Editing a nanobody against a tail fiber assembly protein

A tryptophan on a helix is the landmark of this binding site, with aliphatic side chains and a pair of aspartates nearby. It belongs to a tail fiber assembly protein from Enterobacterales, of which the target may be a single domain. The binder is a nanobody of 121 residues, numbered sequentially rather than by an antibody scheme. Every structure and outcome here comes from computational prediction, with nothing measured in a lab.

Target sequence: YGYGECVMFYSTEIGFTVGRMSDSQVEITDDYWSELVIGQAGGKGIIANESGFPELSDPAPLTHDQQVAIANQKKAELLAAATFAISPLQYAVTAGIATDEEAARLTSWEDYRVAVMRTDTSTAPDIEWPTRPV

Starting nanobody: QVQLVESGGGLVQAGGSLRLSCAASGYTDSILLVGWFRQAPGKEREGVAAMNYLNGKLLYADSVKGRFTISRDKGKNTVYLQMDSLKPEDTATYYCAALVVIPSGGQEWHWGQGTQVTVSS

The predicted pose of the binder on its target:
């Protein structure tokens, strides 16, 4: 398709953008941008050199705060998955149409959801997550 | 939000072919680039092939050039990876990923769940 040649813009404060959003951004070619973002997806970092020009770098170790943030995201995802599993089982029990197996599964998922809610993520990365019900 | 679902992985003998699919849904108009990545156990994730949505340019890792072809079906929001002349060293989990523009103007990668490709000798 005929978009013509594109350039991308970069600064450490804003990251990569399609249009210039700040005078502090440097211009890079589309080809170089592609190389950088693909490397980043593969686990490399991006750092600015002395001129503000972006380069690939080795990944930095995660800080404790970053590890806690990742754990909190996982906790939220586990709670959402448990809620999704519980919702139809809860209706079946409330409506009086649940099988014995469905009622047992509801109890297992409810216990799991409470255990996930109580998990302390401030101890990241050393967290013992509850075992997901079958 | 963009969601990506891969399919088409499996077991194949060396020299064989597989076709991977990546179906994108959600706010797909924000996609700048779709790529295929792979990761074998104990190795770093590496880029395999990518399509730049702004200029149509295709990118390939040197290890797959001439054997793999990335393509897309705009009508289905689907990107494909045709993998021919497969080798045991191509064995890995293959991921589809899309780089999207977020509301702030920044760029963010969104990942699929991965599909296993195993090439037996």
């Amino acid at each position: 398709y005929g978009y013509g040649e594109c350039v991308m813009f970069y600064s450490t404060e804003i990251g990569f953008t399609v249009g210039r959003m700040s005078d502090s951004q440097v211009e890079i070619t589309d080809d170089y941008w592609s190389e950088l973002v693909i490397g980043q997806a593969g686990g490399k970092g991006i750092i600015a050199n002395e001129s503000g020009f972006p380069e690939l770098s080795d990944p930095a170790p995660l800080t404790h705060d970053q590890q806690v943030a990742i754990a909190n995201q996982k906790k939220a995802e586990l709670l959402a998955a448990a809620t999704f599993a519980i919702s139809p089982l809860q209706y079946a029990v409330t409506a009086g149409i649940a099988t014995d197996e469905e009622a047992a599964r509801l109890t297992s998922w409810e216990d799991y959801r409470v255990a996930v809610m109580r998990t302390d993520t401030s101890t990241a990365p050393d967290i013992e997550w509850p075992t997901r019900p079958v | 939000q963009v969601q990506l679902v891969e399919s088409g992985g499996g077991l194949v003998q060396a020299g064989g072919s597989l076709r991977l699919s990546c179906a994108a849904s959600g706010y797909t108009d924000s996609i700048l680039l779709v790529g295929w990545f792979r990761q074998a156990p104990g190795k770093e994730r590496e880029g395999v092939a990518a399509m730049n949505y702004l200029n149509g340019k295709l990118l390939y890792a040197d290890s797959v050039k001439g054997r793999f072809t990335i393509s897309r079906d705009k009508g289905k929001n689907t990107v494909y990876l045709q993998m021919d002349s497969l080798k045991p060293e191509d064995t890995a989990t293959y991921y589809c990923a899309a780089l999207v523009v977020i509301p702030s103007g920044g760029q963010e990668w969104h990942w699929g769940q991965g599909t296993q490709v195993t090439v037996s000798s």

That tryptophan is the target's Trp33, and the starting nanobody surrounds it with Leu32 and Leu33 from CDR1 and Leu99 and Gln107 from CDR3. Further along the helix, the target's Val37, Ile38 and Ala41 meet nanobody side chains that include Phe37 and Trp109, while CDR2 faces the target's Asp30 and Asp31. All edits are to the nanobody. Each design is built on and compared with the reference, meaning the best design so far, which at first is the starting sequence.

The first design combines Ala50Ser in CDR2 with Gly105Leu in CDR3, and it ranks lower. Ala50 rests against the target's Ile38, whereas the more polar serine only grazes it. Gly105 brushes the target's Phe16, Thr17 and Met21, but leucine keeps no steady contact. Trp109 gains packing with Ile38, evidently too little to compensate, and neither edit can be blamed alone.

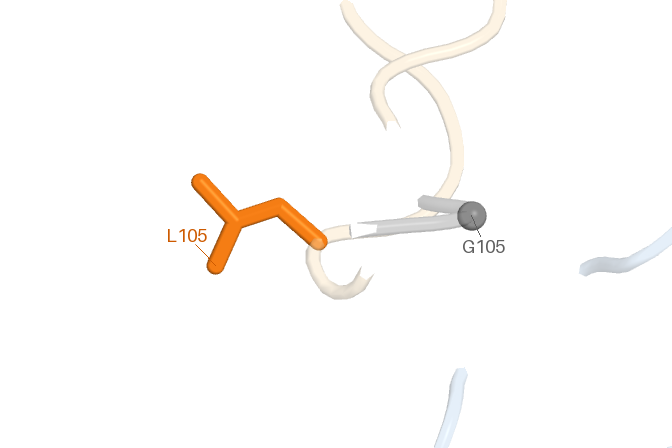
Gly105Leu, with the old binder overlaid on the new pose and no target residue near enough to draw; close-ups show old side chains in gray, new ones in orange and target residues in blue. Dashes in these pictures mark polar contacts in a single prediction; the text follows the consensus of the predictions, so the two can differ.

Asn55Thr, in CDR2, gives a better predicted binder. Asparagine hydrogen-bonds to the target's Asp30, and threonine packs against that residue instead. A compact, branched side chain may fit here well enough to outweigh the lost bond. This design becomes the reference.

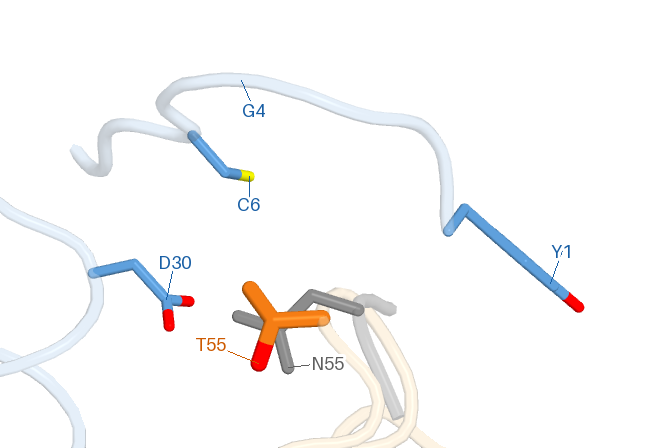
Asn55Thr with the target's Tyr1, Gly4, Cys6 and Asp30.

With Gly105Arg, predicted affinity decreases sharply. Like leucine, arginine loses the light contacts with the target's Phe16, Thr17 and Met21, although Ala50 settles closer to Ile38. Glycine allows backbone shapes that other residues resist, and the loop may need one of them.

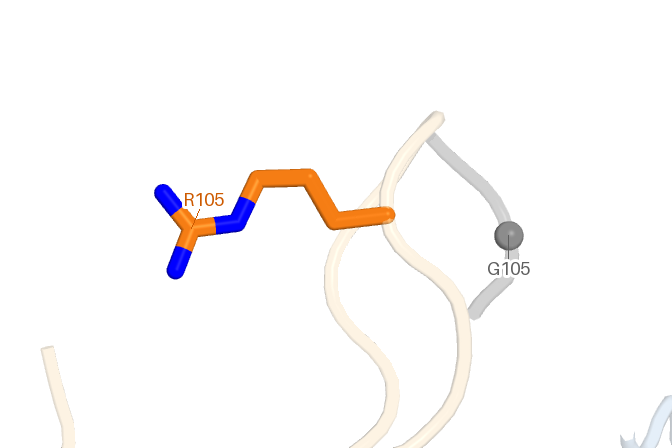
Gly105Arg, with the old binder overlaid on the new pose and no target residue within drawing range.

Leu33Asn, in CDR1, ranks far lower. The leucine lies against the target's Trp33, Ser34 and Ile38, and with asparagine the complex cannot be modelled reliably. An amide of similar size is probably a poor substitute on this largely nonpolar surface.

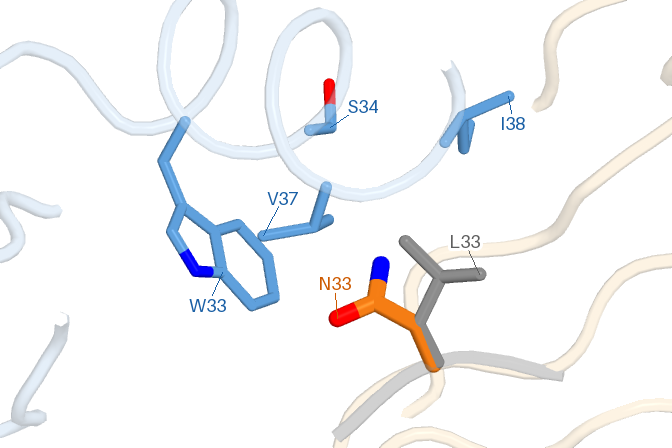
Leu33Asn overlaid on the earlier design's pose, with the target's Trp33, Ser34, Val37 and Ile38.

Pairing Leu99Asn with Gly106Arg in CDR3 produces a much poorer predicted binder. Leu99 covers the target's Trp33 and Val37, while Gly106 just reaches Phe16. The edited nanobody has no dependable placement, and this design cannot separate the loss of a hydrophobic side chain from the loss of a glycine.

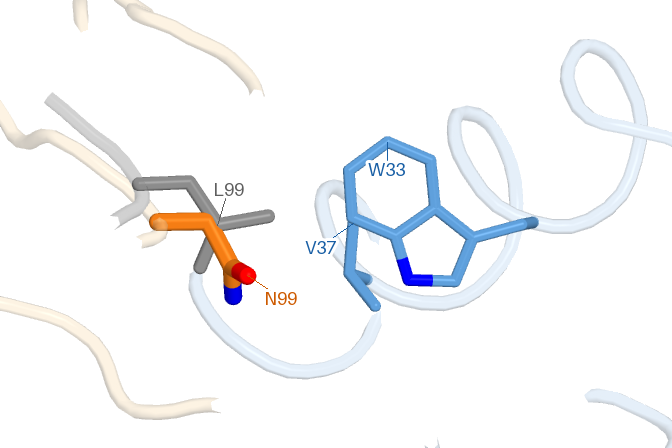
Leu99Asn with the target's Trp33 and Val37.

Gly106Arg together with Gln107Thr also ranks far lower. In the reference, Gln107 packs against the target's Phe16 and Trp33 and hydrogen-bonds to the tryptophan. The new pose is too uncertain to read, and again either edit could be responsible.

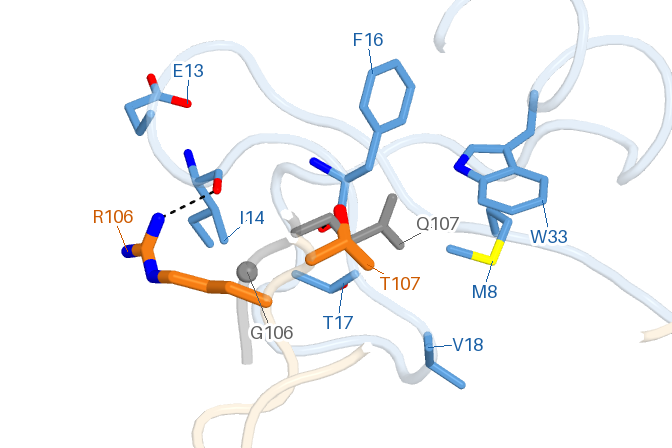
Gln107Thr and Gly106Arg with the target's Met8, Glu13, Ile14, Phe16, Thr17, Val18 and Trp33.

When Gln107Thr is made alone, predicted affinity decreases steeply. The binding mode is again unresolved, so this edit is enough to cause a large loss. Threonine is polar but shorter, and it probably cannot both lie along the target's aromatic rings and reach the hydrogen bond to Trp33.

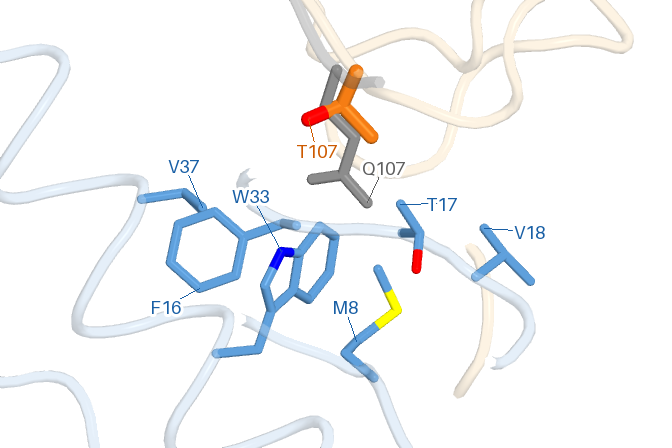
Gln107Thr with the target's Met8, Phe16, Thr17, Val18, Trp33 and Val37.

Leu99Asn by itself makes a far poorer predicted binder. No trustworthy pose emerges, which suggests that the target's Trp33 and Val37 need a nonpolar partner here. Since both edits paired with Gly106Arg are damaging alone, its own effect remains unknown.

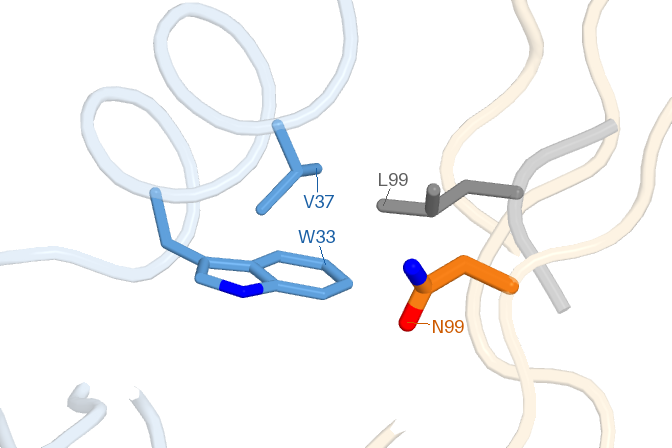
Leu99Asn as a single edit, beside the target's Trp33 and Val37.

A design carrying Leu99Asn and Gly105Arg ranks far below the reference. It alters both the leucine over the target's Trp33 and Val37 and the glycine near Phe16, and its docking is uncertain. Each edit is costly separately, and there is no sign that one rescues the other.

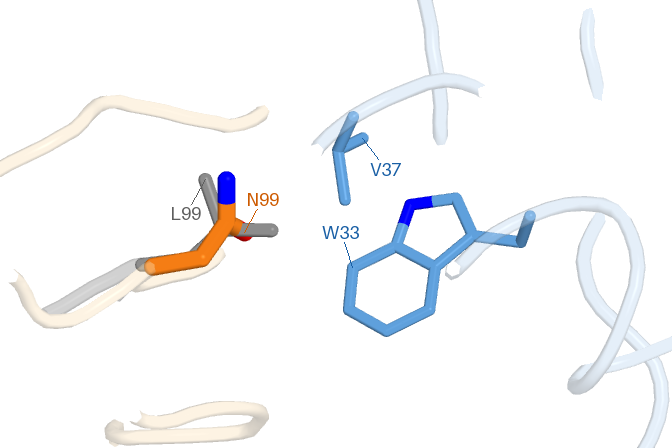
Leu99Asn in the design with Gly105Arg, showing the target's Trp33 and Val37.

For Asn52Tyr in CDR2, predicted affinity decreases greatly. Asn52 hydrogen-bonds to the target's Asp30, and the tyrosine variant finds no convincing pose. Tyrosine can donate a hydrogen bond too, but its hydroxyl sits much farther from the backbone, and its ring may crowd the helix.

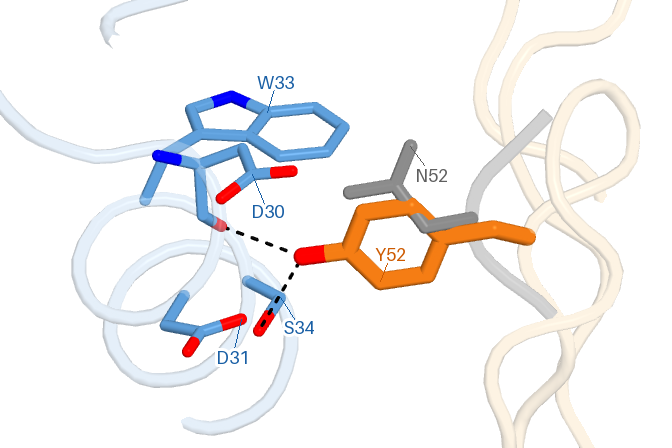
Asn52Tyr with the target's Asp30, Asp31, Trp33 and Ser34.

Val101Arg, in CDR3, ranks much lower. Valine and arginine both make only glancing contact with the target's Val18, so the contacts do not explain the loss.

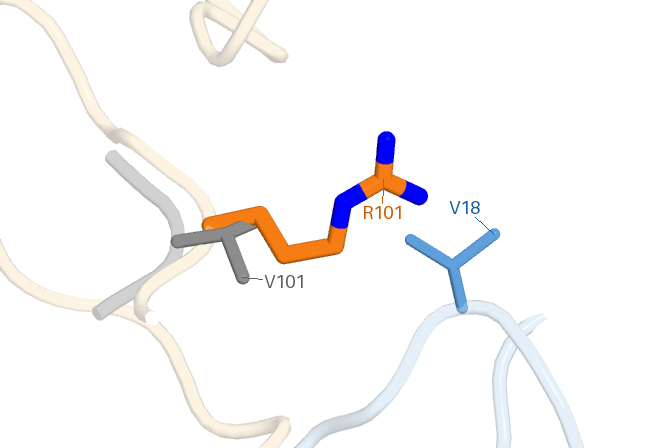
Val101Arg with the target's Val18.

Gln107Val yields a much poorer predicted binder. The glutamine's contacts with the target's Phe16 and Trp33 give way to an unreliable model. Valine and threonine are both short and branched near the backbone, so their shared result suggests that this position needs glutamine's reach, probably along with its amide.

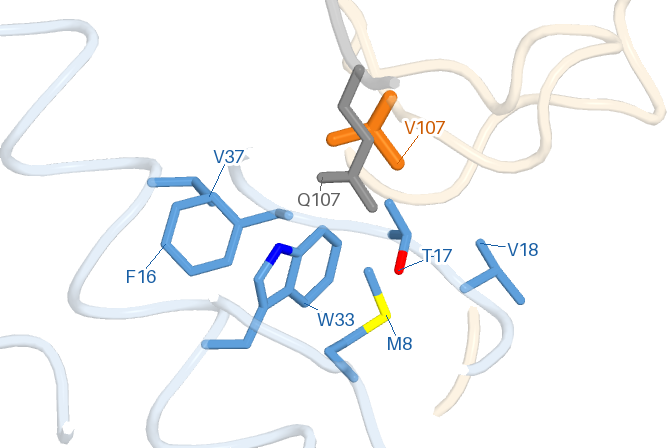
Gln107Val with the target's Met8, Phe16, Thr17, Val18, Trp33 and Val37.

With Tyr53Thr in CDR2 and Gly105Ala in CDR3, the design ranks lower. Position 53 has no lasting contact with the target before or after, while alanine at 105 loses the faint contacts with the target's Phe16, Thr17 and Met21. This fits a preference for glycine, though Tyr53Thr could contribute by affecting its own loop.

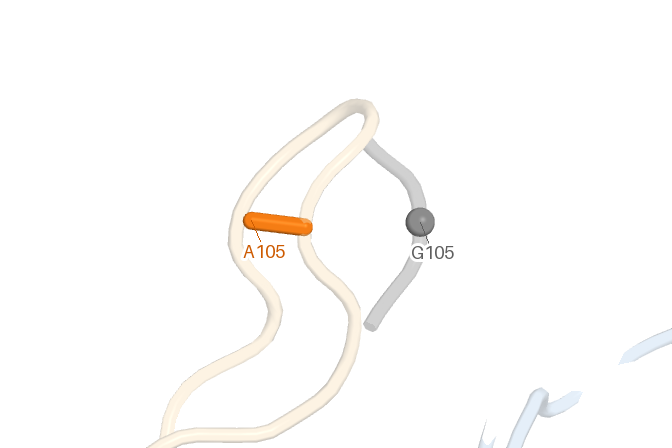
Gly105Ala, with the old binder overlaid on the new pose and no target residue close enough to show.

Leu33Tyr plus the CDR3 edit Ser104Val decreases predicted affinity by a wide margin. The resulting model is too doubtful to assign contacts. Leu33 fits against the target's Trp33, Ser34 and Ile38, whereas Ser104 only skims Met21, so the bulky tyrosine is the likelier cause, although neither edit is tested alone.

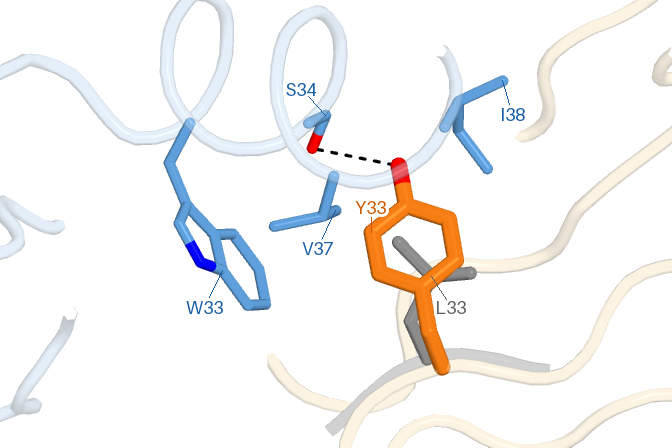
Leu33Tyr with the target's Trp33, Ser34, Val37 and Ile38.

Ala50Leu combined with Ser104Arg ranks higher. In the reference, Ala50 only just reaches the target's Ile38, and the longer leucine packs against it. Arg104 stays as marginal to the target's Met21 as serine is, and Leu33 loses its contact with Ser34. The new hydrophobic contact is a plausible explanation, but the pair cannot establish it. Both edits pass into the new reference.

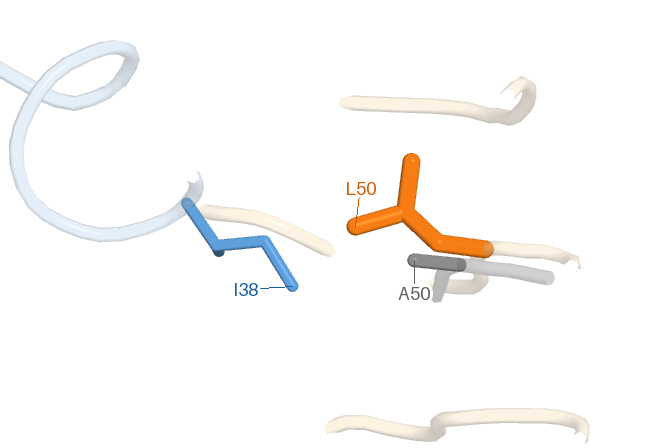
Ala50Leu with the target's Ile38.

Reversing one of them with Leu50Ala gives a poorer predicted binder. Contact with the target's Ile38 becomes faint again, even though Leu33 regains Ser34. Because Arg104 is unchanged, this comparison isolates a benefit from leucine, most likely from filling the space beside Ile38. The reference keeps Leu50.

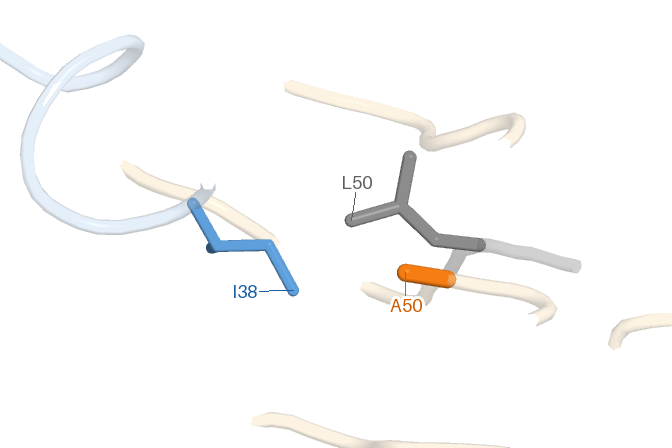
Leu50Ala with the target's Ile38.

With Leu54Arg in CDR2, predicted affinity increases. The leucine hardly reaches the target's Cys6 and Met8. Arginine packs against Met8 and Trp33, hydrogen-bonds to the backbone of Val7 and forms a salt bridge with Asp30. It seems to suit this spot because its long chain finds nonpolar neighbors while its charged tip finds polar partners. This design becomes the reference.

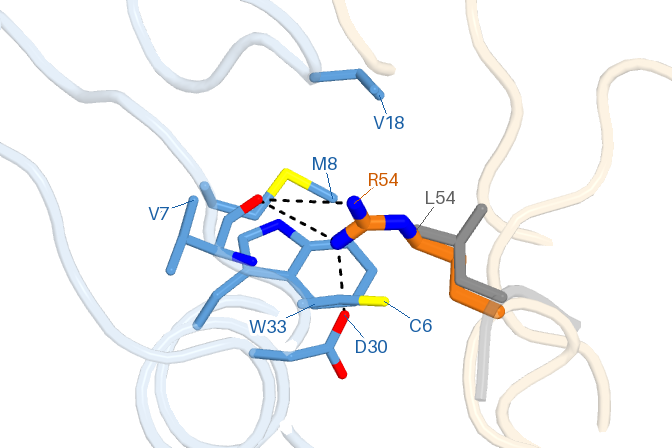
Leu54Arg with the target's Cys6, Val7, Met8, Val18, Asp30 and Trp33.

The best design overall therefore carries Ala50Leu, Leu54Arg, Asn55Thr and Ser104Arg. It ranks far higher than the starting nanobody, although its predicted interface is only moderately confident.

Final nanobody: QVQLVESGGGLVQAGGSLRLSCAASGYTDSILLVGWFRQAPGKEREGVALMNYRTGKLLYADSVKGRFTISRDKGKNTVYLQMDSLKPEDTATYYCAALVVIPRGGQEWHWGQGTQVTVSS

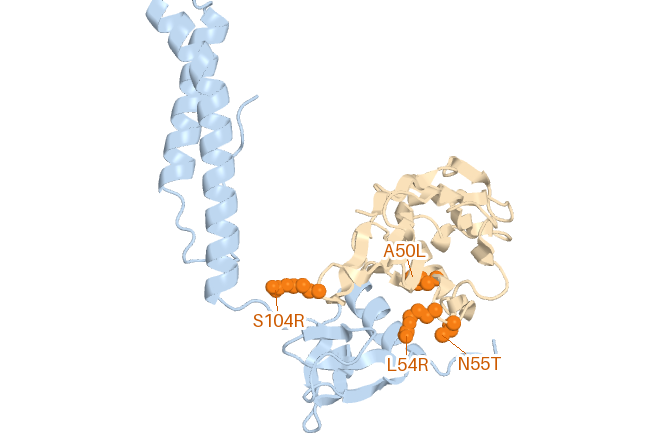
The whole final complex, with the target in pale blue, the binder in pale orange and side chains that differ from the start as orange spheres.

Against this target, the predictions favor a close nonpolar fit around its Trp33, Val37 and Ile38, supplied by leucines at nanobody positions 33, 50 and 99. They also favor Gln107, which combines aromatic packing with a hydrogen bond to Trp33. The nanobody's Leu32, Phe37, Arg45, Trp109 and Trp111 add contacts throughout this helical face, but none is tested by an edit. At the acidic edge, the preferred arrangement has Asn52, Arg54 and Thr55 around the target's Asp30, with the unedited Lys57 pairing with Asp31.

The predictions disfavor asparagine in place of Leu33 or Leu99, short branched residues at 107, a bulky ring at 52 and, probably, any replacement of Gly105. Arginine is no general remedy: it is favored at 54, where it meets an aspartate and a backbone partner, unproven at 104, and disfavored at 101 and 105, where it gains no contact with the target.